Mutating a nanobody against the chaperone Skp

Target, the molecular chaperone Skp from Bacteroidota: MKKFFLVFLLSLILNAFSYSQKFAFVDTDYILNNVPTYESAKEQLEQVSKKWQKEIEDKYKEIETMYKKYQTEKHLFSEEMRIQRENEIVNSEKEVKKLQKKYFGKDGDLFKKRQDLIKPIQDEIYKYIEEIASEGDFAIIFDTATSAGSILYTNPKHDKSDEILQKMGYK

Starting nanobody, numbered sequentially along its chain: QVQLQESGGGLVQAGGSLRLSCAASGSIERFRSMGWYRQAPGKQRELVAVIGVGRTSYADSVKGRFTISRDNAKNTVYLQMDSLRPEDTAVYYCNALDRDDPKKKYWGQGTQVTVSS

Co-folded model of the target and the binder:
């Protein structure tokens, strides 16, 4: 009888030594907006994207001109000349689609430029988030920038965003 | 309202040096960063160098040749430009980002740097 009571009391004591899990918050949009190289990288990517979109648009306008000219002139052509002109238009379309995929496709030039400019900044932020989590024994650190719809309130005392910026040398 | 005033631009031979200064009308400790941008004719403005609280960063095209620094007592940021090349020819702009408001940005009027071959 006393042995069962002691085991039960030890079980209650062990459960009482369980602690609450520690949580913290960061706002990765706030952090990124305070990193000057990130702002420069976004501007660079936007400018390159607009330049490449304009190039693609102009090439499609050239093809549209080729098509309209062919439609007005095709009655003057032999069968062989019609096929040749149609092939020129089709090949021009294929080259523009290939260029568009080169710029904007998966693993394309825009993606590679984004990796070169932005990924190192994001990796540094994630490194410091992991460091803060380890140092403070946090079970979870939430990103309020990506979880805004499901998080209604954060206590500023548990927001670690400025500590991340300090570790990065911008606060 | 903070004012930024650039100085130190001019004409220099290739391989030469210039030191740009950006004097602020108030304490530069209020900024999370200050930096230099440049814009050559017909080109888009590009970031050249930035100095944060304990960090500097440079464009690849100027690494090893340019050095950014600041003097908080004088409220001034410097850009030491060594081994200048004709492609460094541009208008150089000083920029500052407010520590507390990410939307508050300050720009100088620019200073011309011309590097002759």
């Amino acid at each position: 009888m006393k042995k069962f009571f002691l085991v039960f009391l030890l079980s209650l004591i062990l459960n009482a030594f369980s602690y609450s899990q520690k949580f913290a918050f960061v706002d990765t949009d706030y952090i990124l907006n305070n990193v000057p190289t990130y702002e420069s990288a976004k501007e660079q990517l936007e400018q390159v994207s607009k330049k490449w979109q304009k190039e693609i648009e102009d090439k499609y306008k050239e093809i549209e001109t080729m098509y309209k000219k062919y439609q007005t002139e095709k009655h003057l052509f032999s069968e062989e000349m019609r096929i040749q002109r149609e092939n020129e238009i089709v090949n021009s379309e294929k080259e523009v689609k290939k260029l568009q995929k080169k710029y904007f496709g998966k693993d394309g030039d825009l993606f590679k430029k984004r990796q070169d400019l932005i990924k190192p900044i994001q990796d540094e932020i994630y490194k410091y988030i992991e460091e803060i989590a380890s140092e403070g024994d946090f079970a979870i650190i939430f990103d309020t920038a990506t979880s805004a719809g499901s998080i209604l309130y954060t206590n500023p005392k548990h927001d670690k965003s400025d500590e991340i910026l300090q570790k990065m040398g911008y606060k | 309202q903070v004012q930024l005033q650039e100085s130190g631009g001019g004409l220099v031979q290739a391989g030469g040096s210039l030191r740009l200064s950006c004097a602020a009308s108030g304490s530069i400790e209020r900024f999370r960063s200050m930096g230099w941008y440049r814009q050559a004719p017909g080109k888009q403005r590009e970031l050249v160098a930035v100095i944060g609280v304990g960090r500097t960063s440079y464009a690849d095209s100027v690494k090893g040749r340019f050095t950014i620094s600041r003097d908080n007592a004088k409220n001034t940021v410097y850009l030491q430009m060594d081994s200048l090349r004709p492609e460094d020819t541009a208008v150089y702009y000083c920029n500052a980002l407010d520590r507390d408001d990410p939307k508050k940005k300050y720009w100088g009027q620019g200073t011309q740097v011309t590097v002759s071959s």

All structures and binding changes here are predicted by a computer model, not measured.

1. Is V53I with S57E likely to harm binding? Result: No, it is predicted to help, and this mutant becomes the parent sequence. In the binder's CDR2, Glu57 rests against target Thr37, which serine only grazed. Ile53 keeps the backbone hydrogen bond to target Gly169 but leaves target Tyr170, which gains a hydrogen bond from binder Arg55. Glutamate's longer reach may help, though neither mutation is tested alone.

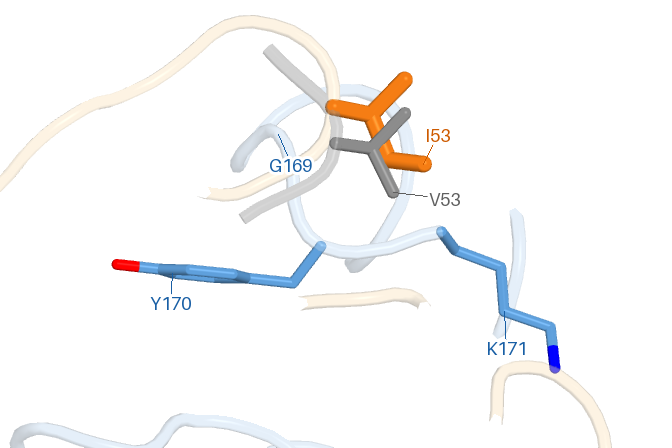
V53I beside target Gly169, Tyr170 and Lys171, with the old side chain gray, the new one orange and target residues blue. The close-ups each come from a single predicted structure, whose polar contacts are dashed; the description keeps to bonds found in a majority of the models.

2. Is binding lower or higher after R55A with E57F? Result: Much lower in the prediction, with no reliable placement of the binder. Its Arg55 had formed a salt bridge with target Glu124 and hydrogen bonds to Tyr170 and the Met168 backbone. Alanine's side chain can supply none of these, and phenylalanine may also fit poorly against target Thr37.

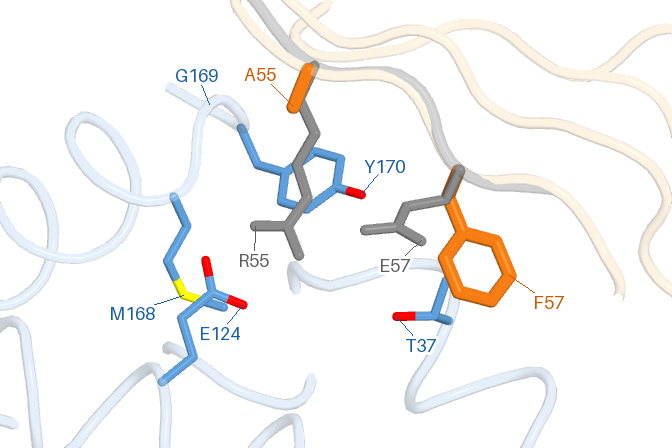
R55A and E57F laid onto the parent's pose, near target Thr37, Glu124, Met168 and Tyr170.

3. Would R32L with R99Y hurt the binder's grip? Result: Yes, predicted binding weakens greatly, and no convincing pose emerges. Binder Arg32, in CDR1, had hydrogen-bonded to target Asn34, which leucine's side chain cannot do. Binder Arg99, in CDR3, had held target Lys171 through packing and a backbone hydrogen bond. Either mutation could be responsible.

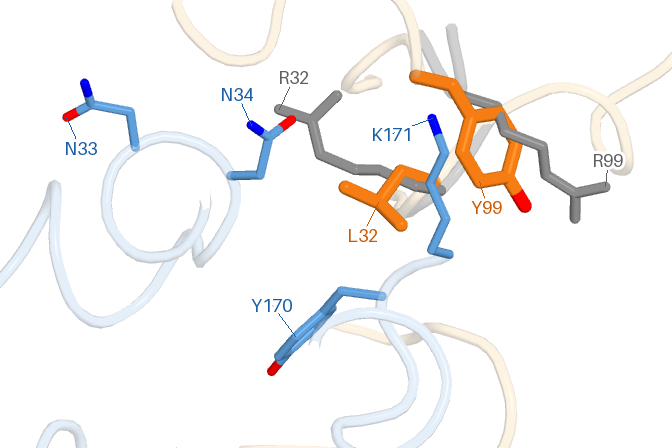
R32L and R99Y laid onto the parent's pose, near target Asn34, Tyr170 and Lys171.

4. With I53L and R55K, is binding tightened or loosened? Result: Loosened, as modelled. Binder Leu53 keeps isoleucine's contacts. Binder Lys55 retains the salt bridge to target Glu124 but loses the hydrogen bonds to Met168 and Tyr170, suggesting that arginine's branched tip offers more than charge. Binder Glu57 also ends up near target Glu124, a possible repulsion.

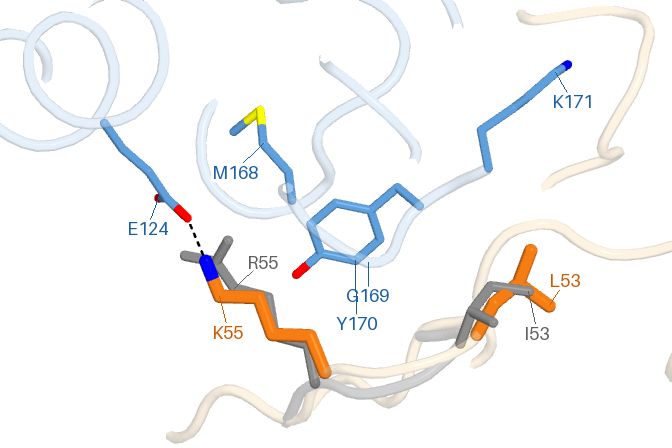
I53L and R55K beside target Glu124 and Met168 through Lys171.

5. Are S33T, G52D and I53Y together likely to harm binding? Result: Yes, severe harm is predicted, and the pose becomes uncertain. Binder Ser33 had lain against target Tyr170, and binder Gly52 had brushed target Gly169 and Tyr170. A charged aspartate may lack room there, while tyrosine at 53 could disturb the backbone bond to Gly169.

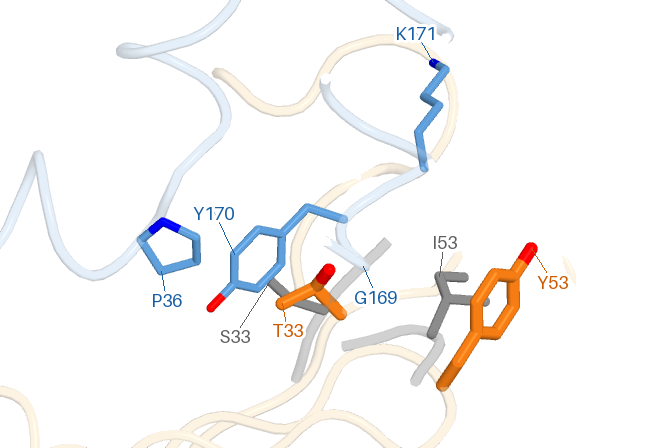
S33T and I53Y laid onto the parent's pose, near target Pro36 and Gly169 through Lys171.

6. Is binding lower or higher after S33T with I53V? Result: Higher, as computed, and both mutations enter the parent sequence. Binder Thr33 touches target Pro36 as well as Tyr170, plausibly through its extra methyl group, while the restored Val53 keeps isoleucine's contacts. Binder Pro102 gains contact with target Tyr30 and Asn33, although binder Arg32 loses a hydrogen bond and packing with target Asn34.

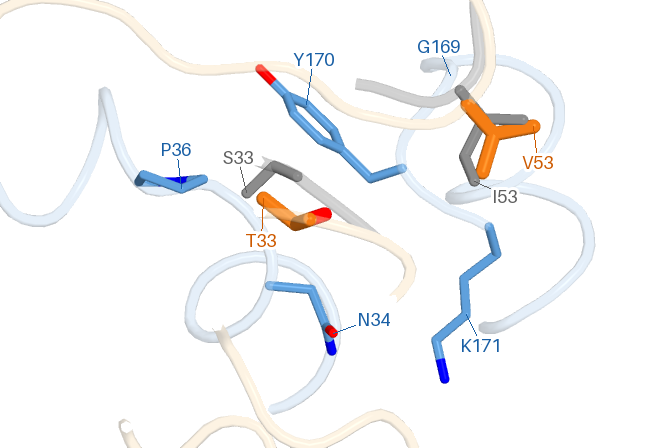
S33T and I53V beside target Asn34, Pro36 and Gly169 through Lys171.

7. Would V53L with P102R hurt the binder's grip? Result: Yes, it is expected to weaken sharply, with no dependable pose. Binder Pro102, in CDR3, had nestled against target Tyr30, Asn33 and Asn34, a patch that may suit a compact ring better than a long, charged arginine. Leucine at 53 kept its contacts in mutant 4, but that design also fared worse, so it may contribute.

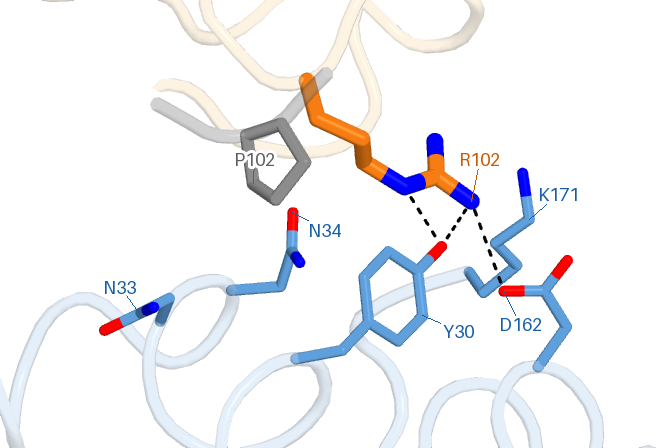
P102R with target Tyr30, Asn33, Asn34, Asp162 and Lys171.

8. With R99K and D100T, is binding tightened or loosened? Result: Loosened, by the look of the prediction. Binder Lys99 keeps its backbone hydrogen bond to target Lys171, and position 100 stays peripheral. Nearby, binder Leu97 loses target Pro36 and binder Pro102 loses target Asn33. CDR3 may therefore sit less well, even though binder Arg32 regains target Asn34.

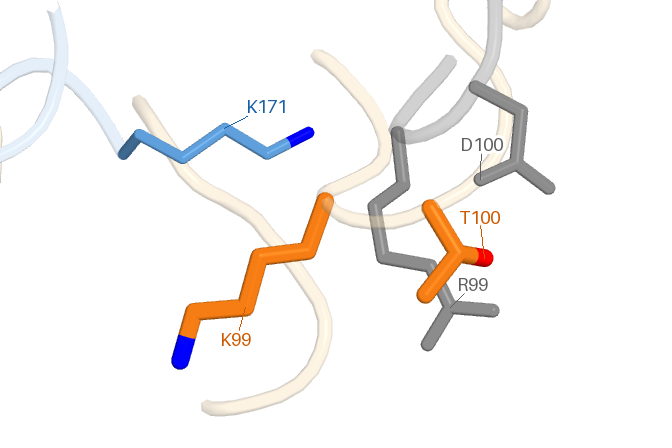
R99K and D100T beside target Lys171.

9. Are R32M, V53E and R55W together likely to harm binding? Result: Yes, the predicted loss is large, and the binder cannot be placed reliably. Tryptophan at 55 cannot form the salt bridge to target Glu124, a plausible cause. Binder Arg32 and Val53 had both leaned on target Lys171, so their replacement may matter too.

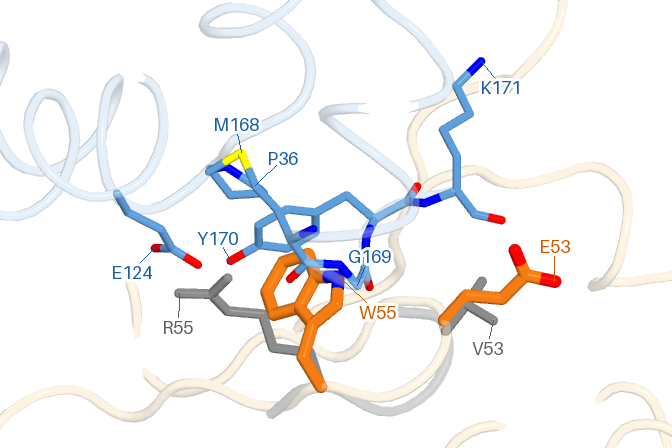
V53E and R55W laid onto the parent's pose, near target Glu124 and Met168 through Lys171.

10. Is binding lower or higher after T33M with G52Q? Result: Far lower, as modelled. Both longer side chains reach target Asn34 and Pro36, but the binder shifts. Its Val53 loses the backbone bond to target Gly169, its Arg55 the salt bridge to Glu124, and its Leu47 the contact with Thr37. The added bulk seems to push it off more valuable interactions.

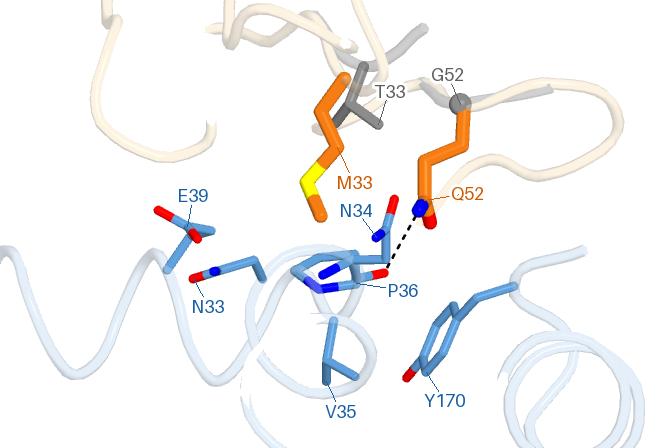
T33M and G52Q, with the old binder laid onto the new pose, near target Asn34, Pro36, Glu39 and Tyr170.

11. Would R55K with D100E hurt the binder's grip? Result: Yes, computed binding falls steeply, leaving no trustworthy pose. Both mutations preserve charge, and binder Asp100 had only skimmed target Tyr30. As in mutant 4, lysine probably misses arginine's hydrogen bonds, but the contacts do not explain the larger drop here.

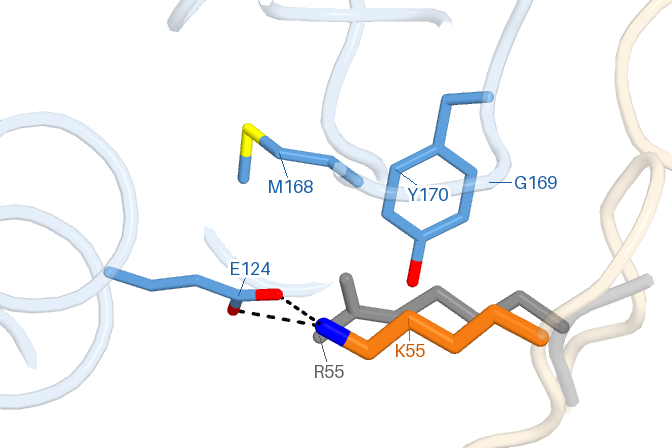
R55K beside target Glu124, Met168, Gly169 and Tyr170.

12. With V53I, R55E and L97N, is binding tightened or loosened? Result: Greatly loosened in the prediction, with the pose unresolved. Glutamate at 55 would likely repel target Glu124, and polar asparagine replaces a leucine that lay against target Asn34 and Pro36. Isoleucine at 53, tolerated in mutant 1, is the least likely cause.

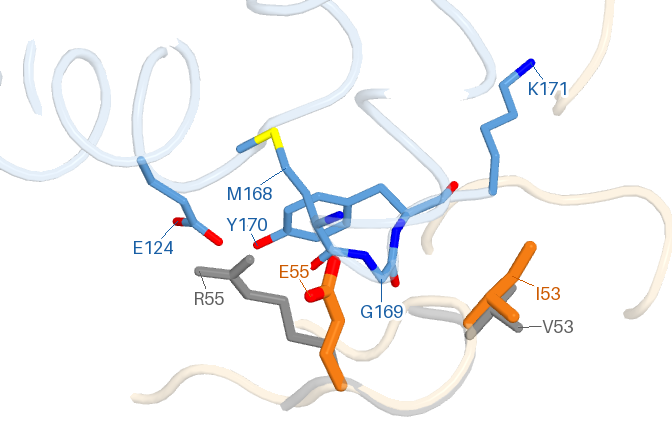
V53I and R55E laid onto the parent's pose, near target Glu124 and Met168 through Lys171.

13. Are R32S, G52A and G54N together likely to harm binding? Result: No, a benefit is predicted, and all three join the parent sequence. Binder Ala52 settles against target Tyr170, its methyl group apparently small enough to fit. Binder Asn54 restores a backbone hydrogen bond to target Gly169 that glycine made in the starting design. Binder Ser32 makes only glancing contacts, suggesting that arginine is dispensable there.

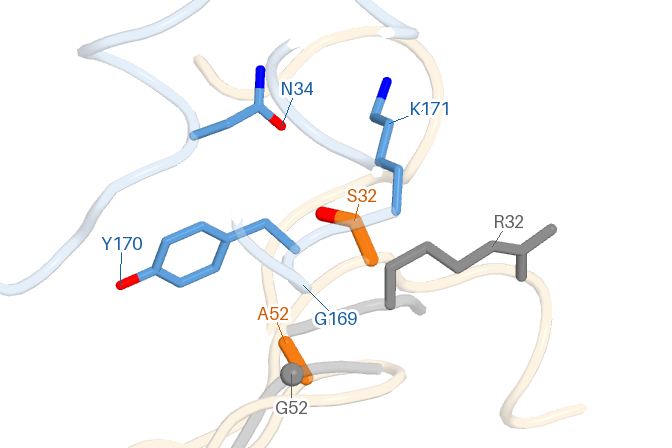
R32S and G52A beside target Asn34 and Gly169 through Lys171.

14. Is binding lower or higher after E57G, L97F and D100G? Result: Much lower, as computed. Binder Phe97 adds contact with target Asn33, but Gly57 gives up target Thr37. The salt bridge from binder Lys105 to target Glu39 disappears, while one forms between binder Arg45 and target Glu43. The losses, perhaps with extra flexibility from the glycines, seem to outweigh the gains.

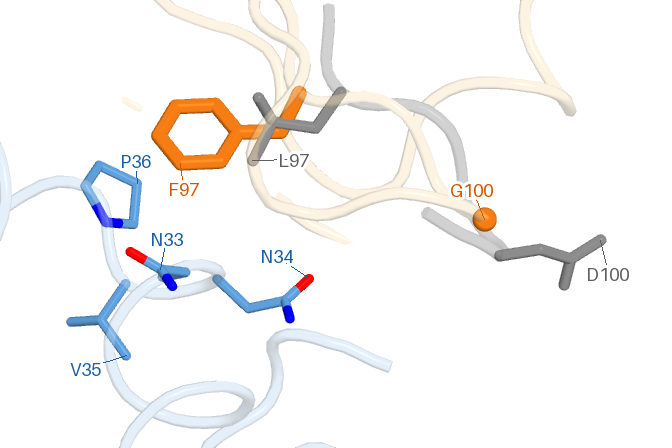
L97F and D100G beside target Asn33, Asn34, Val35 and Pro36.

15. Would N54V with R55A hurt the binder's grip? Result: Yes, it is predicted to weaken drastically, with no clear pose. Alanine again removes the side chain that engages target Glu124, Met168 and Tyr170. Branched valine at 54 may also disfavor the backbone shape that bonds to target Gly169.

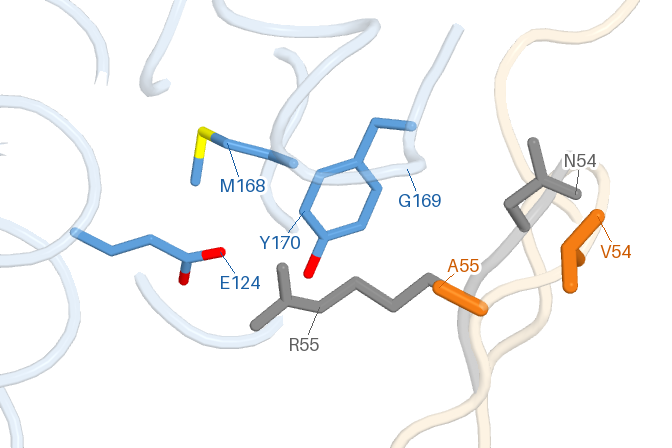
N54V and R55A laid onto the parent's pose, near target Glu124 and Met168 through Tyr170.

The best design is mutant 13, carrying R32S, S33T, G52A, G54N and S57E. It is predicted to bind far better than the starting nanobody, with moderate confidence in the modelled interface.

Final sequence: QVQLQESGGGLVQAGGSLRLSCAASGSIERFSTMGWYRQAPGKQRELVAVIAVNRTEYADSVKGRFTISRDNAKNTVYLQMDSLRPEDTAVYYCNALDRDDPKKKYWGQGTQVTVSS

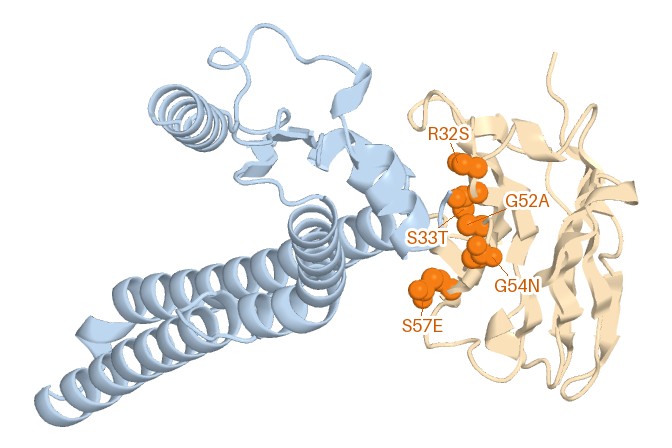
The final complex, with the target pale blue, the binder pale orange and side chains that differ from the start as orange spheres.

Against this target, the predictions favor a CDR2 that bonds to target Gly169 through the backbone at 53 and 54, with valine or isoleucine at 53 and asparagine or glycine at 54. They favor arginine at 55 to engage target Glu124, Met168 and Tyr170: every mutant replacing it fares worse, though none changes it alone. Small side chains, threonine at 33 and alanine at 52, appear to suit target Pro36 and Tyr170.

Along the target's helical surface, the favored binder keeps nonpolar Val50, Leu97 and Pro102 against the patch formed by target Tyr30, Asn33, Asn34 and Pro36. Its Leu47 and Glu57 meet target Thr37, its Lys105 pairs with target Glu39, and its Gln44 hydrogen-bonds to target Gln47. With the caution that mutations are always tested in combination, the predictions argue against bulk or charge at 52, against disturbing CDR3's packing, and against adding contacts at the expense of the bonds to target Glu124 and Gly169.